Researcher: The surface this antibody Fv covers is a largely acidic helical stretch, with neighbouring strands and loops, on a YdhG-like domain-containing protein from Actinomycetes. Numbering runs sequentially along each chain.

The target sequence is MTTIDELVAGLDDERRETATRLCTLLDSALPEASARVYHGHPVWLDEARPVAGFKPFPRYVTFMIWNAEPIDDTSGTLVPGARMSTVKYAAAEEIDEALVRDWLARSAGVRGA

The starting Fv is VH: QVQLVQSGAEVKKPGSSVKVSCKASGGKKALHFISWVRQAPGQGLEWMGWIRDVVDQRNYAQKFQGRVIITADESSNTAYMELNSLKSEDTAVYYCAKYQLLSSSNSDNSGRLIEDIWGQGTMVTVSS VL: DIVLTQTPLSLPVSLGDQASISCRSSQSLLHTSGNDYLHWYLQKPGQSPKLLIYKASNRESGVPDRFSGSGSGTDFTLKISRVEAEDLGVYFCSQDVQHPIATFGAGTKLELK

In silico complex, binder last:
């Protein structure tokens, strides 16, 4: 059973930096979530429901937010999908933490409403 | 330190095409998040489009849609902007610029990607 | 398209003067995340533009503290508390609230009387 820490440690330097930044952000933004490797990649869960996570790819890291309805993202950065919205980060500096926190807050409102 | 060096000045006839190069040096993924901006003589700056090479994403300003092609060649560490069907109004200095982290802080939580590093510019003159 | 209107277009000064440049946007640049996606550049004669202020009020590294940015939403101001010779040139505001799409103001030429 691979832990999040073990998975992240196995990444190359650039993806590790991005993944580490996302772990710190998600731990801070979702303090009550349990975090574990879930279906092969890091996921933060509210009880048993996935809330957010990321998946490393060879050249970038895909960030994911699970949502029942589309998140209103006026920045145009977040790509909507059927059960989740995504963004690809090629480097840690691409992560706009205020924007991610806004997305997570909007996702929580949709889920909790 | 990333540096962007552009190809030299060009003189073109109306109806032809120009392809300006922008060679990046001094960093990994230096071609990631390159923007193209032009400046007509005595005028302001006009954004043309950008490329996020690593994630294979491109976006073009509406004004240039269909006439501009922005590409990157990772093997030569060079980005390109090609502008087709040139008109005299396309006479301008063409810049490449890189979006980059603006702070050296390790706790950079703001998402400070902005056009921070600029090439020296390439003058393209379109005249008959 | 978001239009940025700078005033004045020309600002004659004496060295040591305070200078104030306005940028007004046709649409709000304030994202719900709390960021104003408005930036300021200086272009000296014969040079490429250089970033001074990002996200309305943040000075880029190496920019003197005599430069300050303020404002939110649609009205923004760049101030120079004591103009020096190296500050002469054309100042542009820019926005990218709908990233990656960006637009620029027409510029304000700061020049000696």
């Amino acid at each position: 059973m691979t832990t999040i820490d073990e998975l992240v440690a196995g990444l190359d330097d650039e993806r590790r930096e991005t993944a580490t930044r996302l772990c710190t952000l998600l731990d801070s933004a979702l303090p009550e979530a349990s975090a574990r490797v879930y279906h092969g990649h890091p996921v933060w869960l509210d009880e048993a429901r996935p809330v957010a996570g990321f998946k490393p790819f060879p050249r970038y890291v895909t960030f994911m937010i699970w949502n029942a309805e589309p998140i209103d993202d006026t920045s145009g950065t977040l790509v909507p999908g059927a059960r989740m919205s995504t963004v690809k980060y090629a480097a840690a500096e691409e992560i706009d933490e205020a924007l991610v926190r806004d997305w997570l807050a909007r996702s929580a409102g949709v889920r909790g409403a | 330190q990333v540096q962007l060096v552009q190809s030299g000045a060009e003189v073109k006839k109306p109806g032809s095409s120009v392809k300006v190069s922008c060679k990046a040096s001094g960093g990994k993924k230096a071609l990631h998040f390159i923007s193209w901006v032009r400046q007509a003589p005595g005028q302001g700056l006009e954004w043309m489009g950008w490329i996020r090479d690593v994630v294979d994403q491109r976006n073009y300003a509406q004004k240039f849609q269909g006439r501009v092609i922005i590409t990157a060649d990772e093997s030569s560490n060079t980005a390109y902007m090609e502008l087709n069907s040139l008109k005299s109004e396309d006479t301008a200095v063409y810049y490449c610029a890189k979006y980059q982290l603006l702070s050296s802080s390790n706790s950079d939580n703001s998402g400070r990607l902005i056009e921070d590093i600029w090439g020296q510019g390439t003058m393209v003159t379109v005249s008959s | 398209d978001i239009v940025l209107t700078q005033t004045p277009l020309s600002l004659p000064v004496s060295l040591g003067d305070q200078a104030s440049i306005s940028c007004r946007s046709s649409q709000s640049l304030l994202h719900t995340s709390g960021n104003d996606y408005l930036h300021w550049y200086l272009q000296k004669p014969g040079q490429s533009p250089k970033l001074l202020i990002y996200k309305a009020s943040n000075r880029e590294s190496g920019v003197p503290d005599r430069f300050s940015g303020s404002g939110s939403g649609t009205d923004f101001t760049l101030k120079i508390s004591r103009v020096e010779a190296e500050d002469l040139g054309v100042y542009f505001c820019s926005q990218d609230v709908q990233h990656p799409i960006a637009t620029f103001g027409a510029g304000t030429k700061l020049e000696l009387k």

Modeller: The structures and binding changes I describe are all computed, with no laboratory measurement behind them. Initially, heavy CDR-H1 and CDR-H2 cover target Lys88, Ala90 and Glu94, while light CDR-L1 lies along target Asp96 to Arg106.

Researcher: What do heavy p.Ser107Gly and p.Ser110Ile do in CDR-H3?

Modeller: Computed binding goes up, and this candidate becomes the parent sequence. Heavy position 107 has no lasting contact either way. Heavy Ser110 grazes target Asp96, whereas isoleucine brushes Arg21, Ile95 and Glu97, and heavy Phe33 stops packing on target Glu94. Such faint contacts hardly explain the gain.

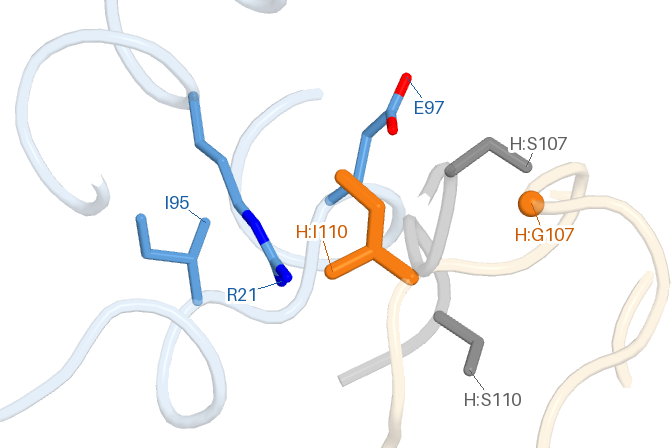
Heavy p.Ser110Ile and p.Ser107Gly with target Arg21, Ile95 and Glu97; old side chains are gray, new ones orange and target residues blue. Throughout, dashed lines are the polar contacts of just the one model drawn; a bond that most other predictions lack is treated as absent in the text.

Researcher: And heavy p.Arg112Gly with light p.Ile101Phe?

Modeller: The modelled interaction gets much weaker, with no reliable placement of the Fv. Glycine cannot keep the salt bridge from heavy Arg112 to target Asp96. Light Ile101, in CDR-L3, has no regular target contact, but a ring there might disturb the loop.

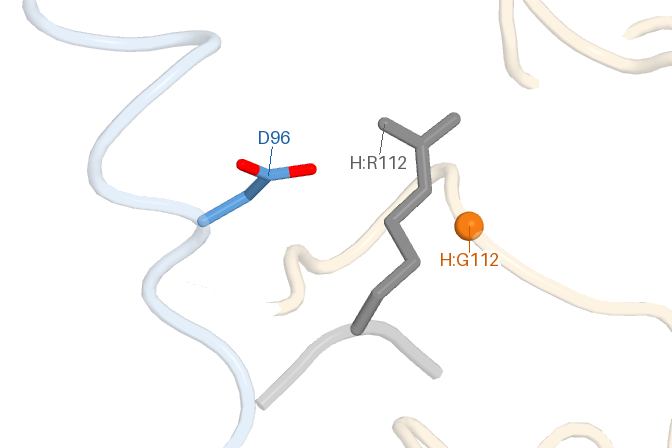
Heavy p.Arg112Gly, overlaid on the parent pose, with target Asp96.

Researcher: How about heavy p.His32Val and light p.Ile101Tyr?

Modeller: Computed binding drops sharply, and the pose is uncertain. Heavy His32 packs against target Ala90 and hydrogen-bonds to Glu94, a bond valine's side chain cannot make. This candidate also shares an aromatic at light 101 with the previous one, so either substitution could be responsible.

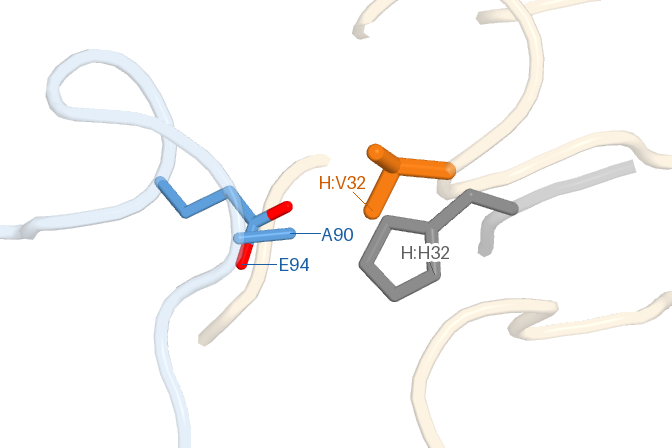
Heavy p.His32Val with target Ala90 and Glu94.

Researcher: What about heavy p.Phe33Gln and p.Ser105Tyr, with light p.His31Tyr and p.Thr32Ile?

Modeller: The modelled interaction gets much stronger, and all four carry forward. The pose shifts. Heavy Gln33 packs on and hydrogen-bonds to target Glu94, which phenylalanine no longer reaches. Light His31 rests on target Asp102, whereas tyrosine lies against Asp96 and hydrogen-bonds to it. Light position 32 trades threonine's hydrogen bond to target Asp102 for isoleucine's packing on Ala98, Leu99 and Asp102. Heavy 105 stays off the target. Donors for carboxylates and a hydrophobe for the helix make chemical sense, though the credit cannot be divided.

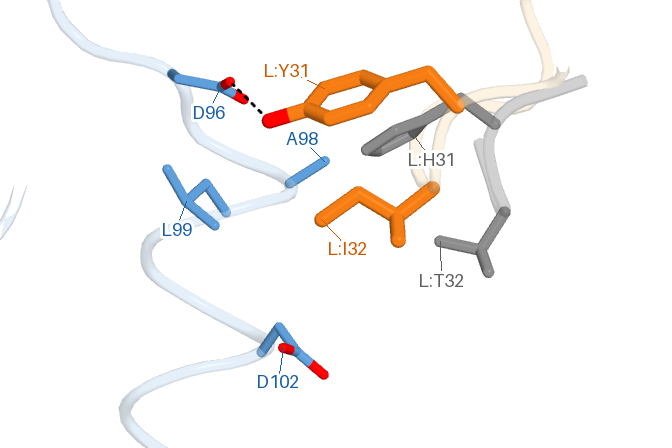
Light p.Thr32Ile and p.His31Tyr, the old binder overlaid on the new pose, with target Asp96, Ala98, Leu99 and Asp102.

Researcher: What follows from heavy p.Arg52His and light p.Tyr31Lys?

Modeller: Computed binding falls a long way. Heavy Arg52, in CDR-H2, both salt-bridges target Glu94 and hydrogen-bonds to the Lys88 backbone. The shorter histidine keeps only packing and a hydrogen bond at Glu94. Light Lys31 leaves target Asp96 to rest on Asp102. In the shifted pose, light Tyr37 bonds to Asp96 and light Ser33 replaces Ile32 against Ala98, but heavy Lys29 and Gln33 lose their hydrogen bonds to target Ala90 and Glu94.

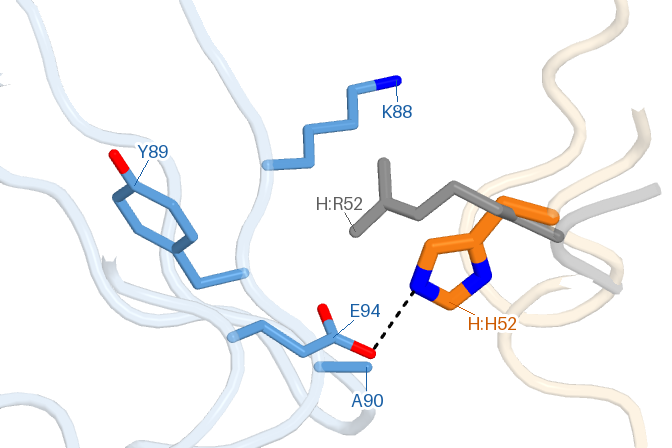
Heavy p.Arg52His with target Lys88, Tyr89, Ala90 and Glu94.

Researcher: Take heavy p.His32Asn, p.Leu101His and p.Arg112Lys, plus light p.Ile32Thr.

Modeller: The modelled interaction is far weaker. Heavy Asn32 keeps the bond to target Glu94 without histidine's packing on Ala90. Heavy His101 only skims target Glu93, where leucine packs, and Lys112 loses arginine's now faint touch on Asp96. Light Thr32 bonds to target Asp102 and packs on Arg106, giving up Ala98 and Leu99. The pose moves: heavy Lys29 packs on target Glu14, and light Tyr31 leaves Asp96 for Asp73 and Leu99. The new contacts apparently fail to repay the lost ones.

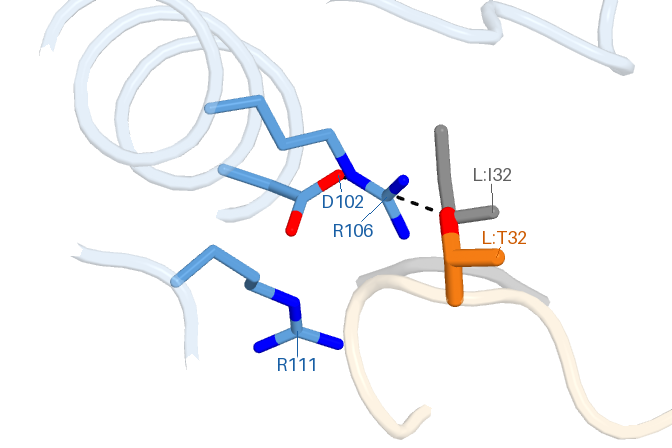
Light p.Ile32Thr, the old binder overlaid on the new pose, with target Asp102, Arg106 and Arg111.

Researcher: And light p.Tyr31Ser with p.Pro100His?

Modeller: Computed binding goes down steeply. Serine keeps a hydroxyl but makes neither of tyrosine's contacts with target Asp96, presumably for lack of reach. Light 100 is off the target either way, though removing proline could loosen CDR-L3. Light His99 gains a backbone bond to target Ser75, while heavy Lys29 and Gln33 lose their bonds to Ala90 and Glu94.

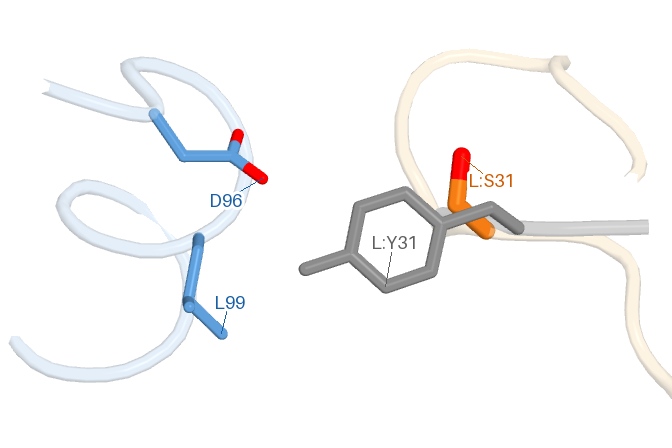
Light p.Tyr31Ser with target Asp96 and Leu99.

Researcher: How do heavy p.Ser103Asp and light p.Ile32Val fare?

Modeller: The modelled interaction gets weaker. Valine, one carbon smaller, still packs on target Ala98 and Asp102 but misses Leu99. Heavy Ser103 grazes target Glu93, and aspartate loses that touch. Reduced packing and repulsion between acids are both plausible causes.

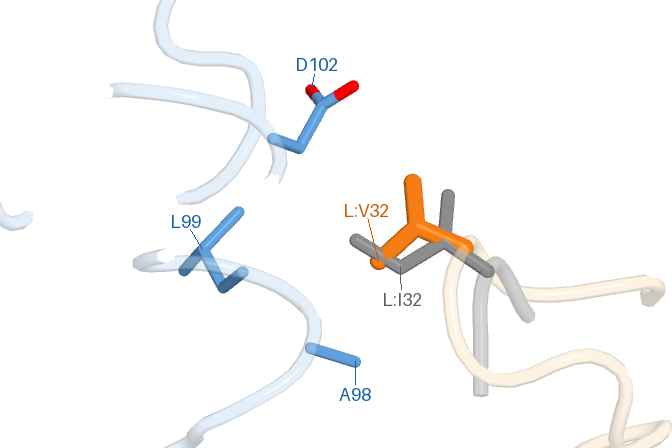
Light p.Ile32Val with target Ala98, Leu99 and Asp102.

Researcher: What does heavy p.Ile110Val do alone?

Modeller: Computed binding is essentially unchanged, so the parent sequence stays. Isoleucine brushes target Glu93 and Ile95, while valine packs on Glu93. Either branched hydrophobe seems acceptable here.

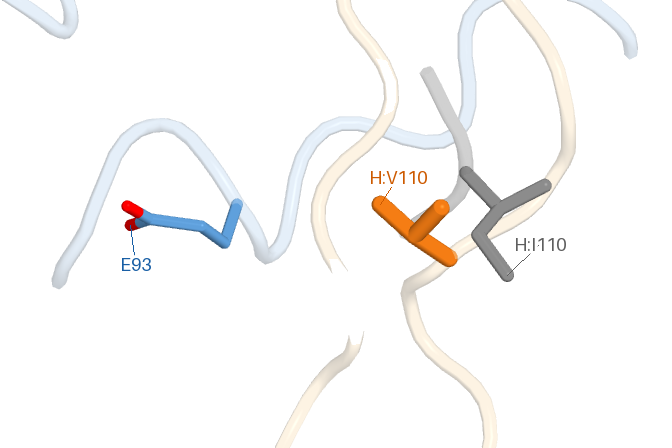
Heavy p.Ile110Val with target Glu93.

Researcher: Consider heavy p.His32Phe, p.Arg52Asn, p.Val54Phe and p.Arg112Tyr.

Modeller: The modelled interaction weakens greatly, and no dependable complex emerges. Heavy Phe32 cannot hydrogen-bond to target Glu94, and Asn52 lacks the charge and length with which arginine spans Glu94 and Lys88. Phenylalanine may crowd target Arg59 and Ala90, where heavy Val54 sits. Heavy Arg112 has only its slight Asp96 contact to lose. No single cause stands out.

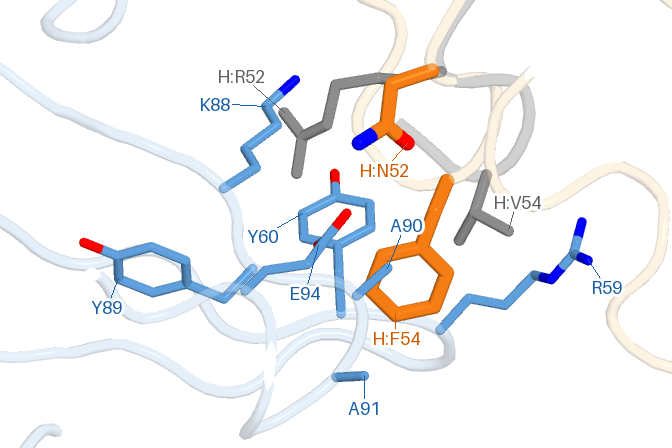
Heavy p.Val54Phe and p.Arg52Asn, overlaid on the parent pose, with target Arg59, Tyr60, Lys88 to Ala91 and Glu94.

Researcher: What about light p.Tyr31Arg by itself?

Modeller: Computed binding goes down heavily, leaving the pose unresolved. Arginine might look a natural partner for target Asp96, but this isolated substitution suggests that charge cannot replace tyrosine's combination of ring packing and a hydrogen bond. The lysine and serine candidates fit that reading.

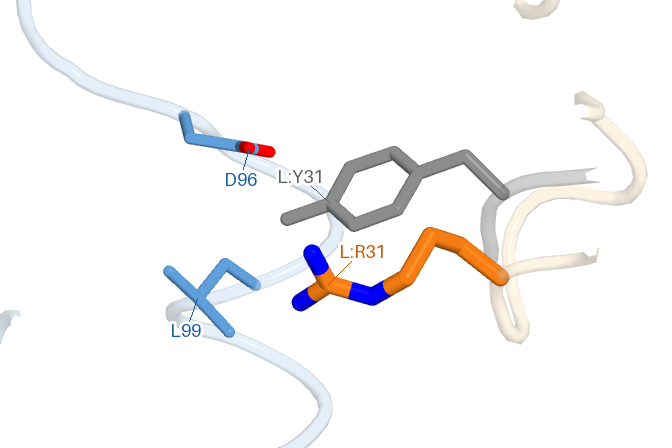
Light p.Tyr31Arg with target Asp96 and Leu99.

Researcher: And heavy p.Lys29Asn?

Modeller: The modelled interaction gets stronger, giving a new parent sequence. Heavy Lys29, in CDR-H1, salt-bridges target Glu14 and bonds to the Ala90 backbone. Asparagine instead hydrogen-bonds to target Arg59, and neighbouring heavy Lys28 takes over the Glu14 bridge. The loop probably benefits from keeping that charge pair while offering Arg59 a neutral acceptor.

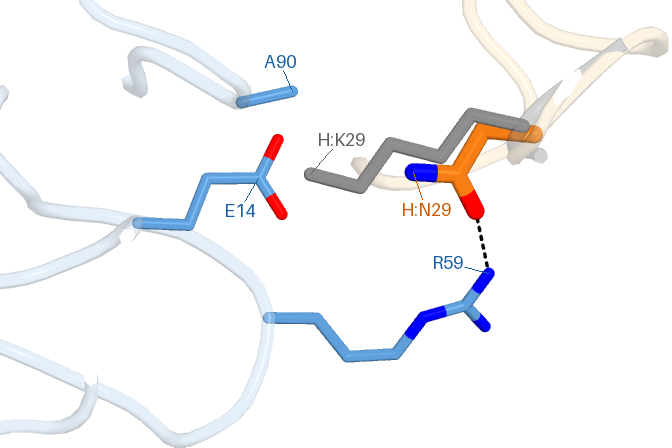
Heavy p.Lys29Asn with target Glu14, Arg59 and Ala90.

Researcher: What happens with heavy p.Asp108Ser?

Modeller: Computed binding holds about level, and the substitution is not kept. Neither residue at this CDR-H3 position engages the target consistently, so its charge seems to matter little.

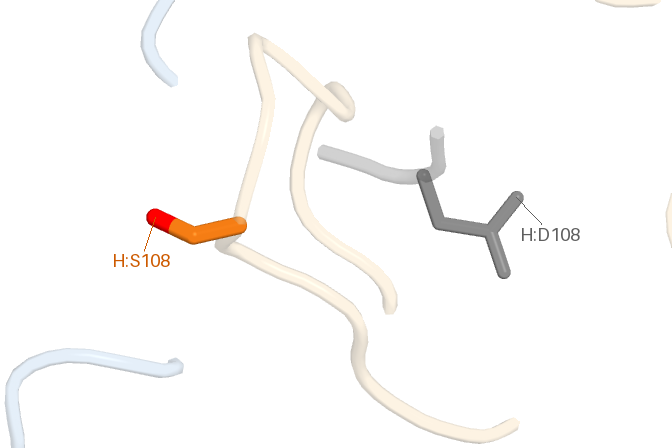
Heavy p.Asp108Ser, the old binder overlaid on the new pose, with no target residue close enough to draw.

Researcher: How about heavy p.Val55Glu, p.Asn109His and p.Gly111Lys, with light p.Ile32Tyr?

Modeller: The modelled interaction becomes much weaker, with no trustworthy docking. Glutamate puts a charge where heavy Val55 packs on target Tyr60 and Lys88. Heavy Asn109 and Gly111 together skim target Glu93 to Ala98, perhaps leaving little room for larger residues. Tyrosine may likewise overfill light Ile32's place against target Ala98, Leu99 and Asp102.

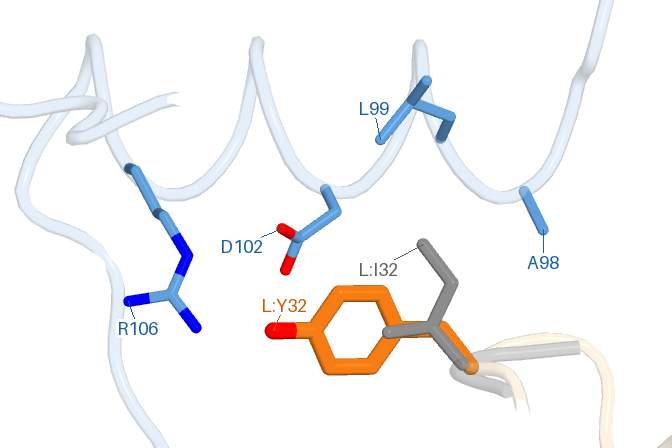
Light p.Ile32Tyr, overlaid on the parent pose, with target Ala98, Leu99, Asp102 and Arg106.

Researcher: And heavy p.Leu113Asp?

Modeller: Computed binding plunges, and the Fv finds no convincing position. Heavy Leu113 has no persistent target contact, so the contacts don't explain this. It may support CDR-H3 through hydrophobic packing that aspartate cannot supply.

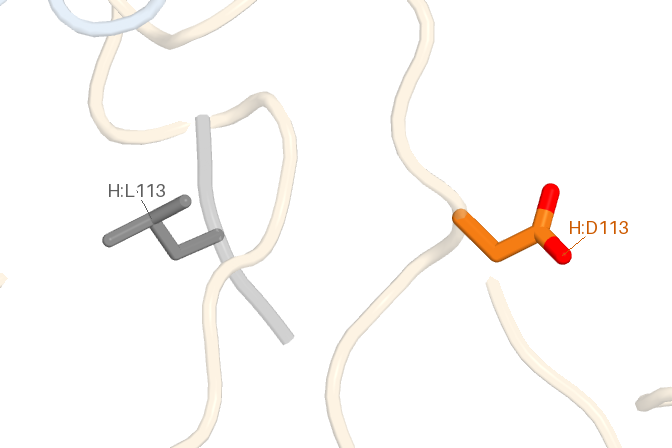
Heavy p.Leu113Asp, overlaid on the parent pose, with no target residue close enough to draw.

Researcher: What do heavy p.Lys28Asn, p.His32Thr, p.Gln33Glu and p.Ile110Ser do?

Modeller: The modelled interaction gets far weaker, and the binding geometry is unclear. Heavy Asn28 cannot salt-bridge target Glu14. Thr32 may be too short for histidine's contacts with target Ala90 and Glu94, and Glu33 replaces a donor to Glu94 with a like charge. Heavy Ile110 has no stable contact to lose in this parent sequence. Several losses may add up.

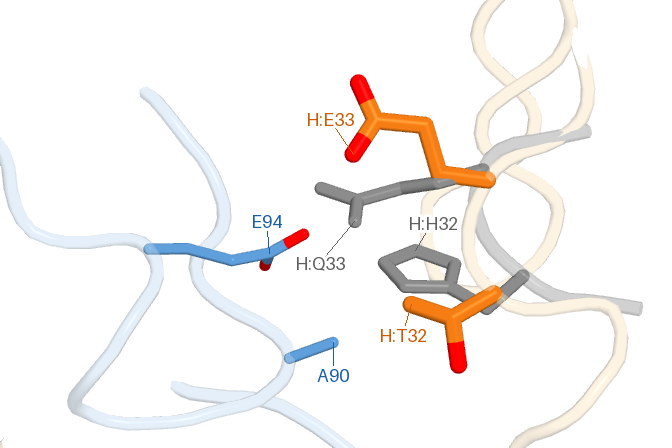
Heavy p.His32Thr and p.Gln33Glu, overlaid on the parent pose, with target Ala90 and Glu94.

Researcher: And heavy p.Arg52Tyr, p.Val54Leu and p.Leu101Thr, with light p.Tyr31His?

Modeller: Computed binding goes down by a wide margin, without a credible pose. Heavy Tyr52 cannot form arginine's salt bridge to target Glu94. Leu54 adds bulk against target Arg59 and Ala90, and Thr101 offers less to pack on Glu93. Light His31 removes the tyrosine that holds target Asp96. Their separate effects are unknown.

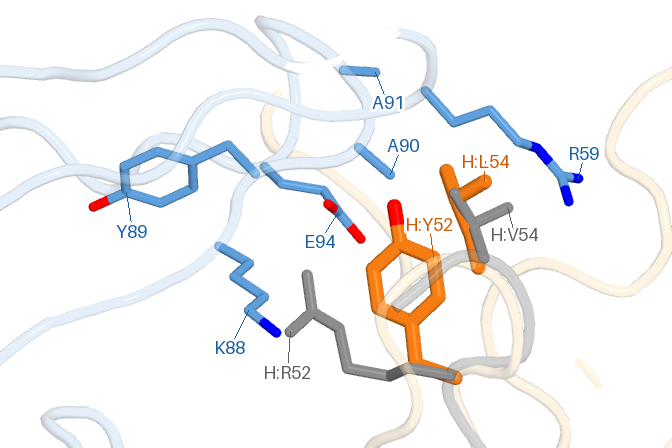
Heavy p.Arg52Tyr and p.Val54Leu, overlaid on the parent pose, with target Arg59, Lys88 to Ala91 and Glu94.

Researcher: Which design comes out best overall?

Modeller: It carries heavy p.Lys29Asn, p.Phe33Gln, p.Ser105Tyr, p.Ser107Gly and p.Ser110Ile, with light p.His31Tyr and p.Thr32Ile. Its computed binding is far stronger than at the start, and its interface is confidently predicted.

Its sequence is VH: QVQLVQSGAEVKKPGSSVKVSCKASGGKNALHQISWVRQAPGQGLEWMGWIRDVVDQRNYAQKFQGRVIITADESSNTAYMELNSLKSEDTAVYYCAKYQLLSSYNGDNIGRLIEDIWGQGTMVTVSS VL: DIVLTQTPLSLPVSLGDQASISCRSSQSLLYISGNDYLHWYLQKPGQSPKLLIYKASNRESGVPDRFSGSGSGTDFTLKISRVEAEDLGVYFCSQDVQHPIATFGAGTKLELK

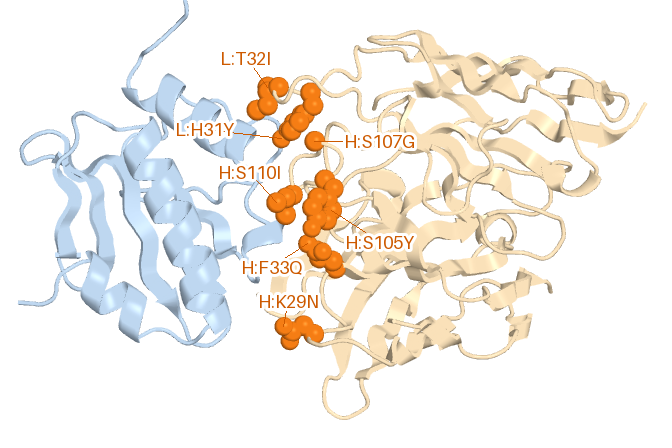
The final complex, target pale blue and binder pale orange, with side chains that differ from the start as orange spheres.

Researcher: So what does this target want from a binder?

Modeller: The predictions favor surrounding target Glu94 with hydrogen-bond donors: heavy His32, Gln33 and Arg52, the last also supplying charge and reaching the Lys88 backbone. Target Asp96 suits light Tyr31, and the Ala98, Leu99 and Asp102 patch suits a branched hydrophobe, light Ile32. Target Glu14 pairs with heavy Lys28, and Arg59 with heavy Asn29 and framework Glu74. Heavy Val54 and Val55 provide compact packing around target Arg59, Tyr60, Lys88 and Ala90, and heavy Leu101 covers Glu93.

The clearest things to avoid are arginine at light 31 and aspartate at heavy 113, each tested alone. Combined substitutions also caution against replacing heavy His32 or Arg52, enlarging heavy Val54, resizing light Ile32, or placing an acid beside target Glu94.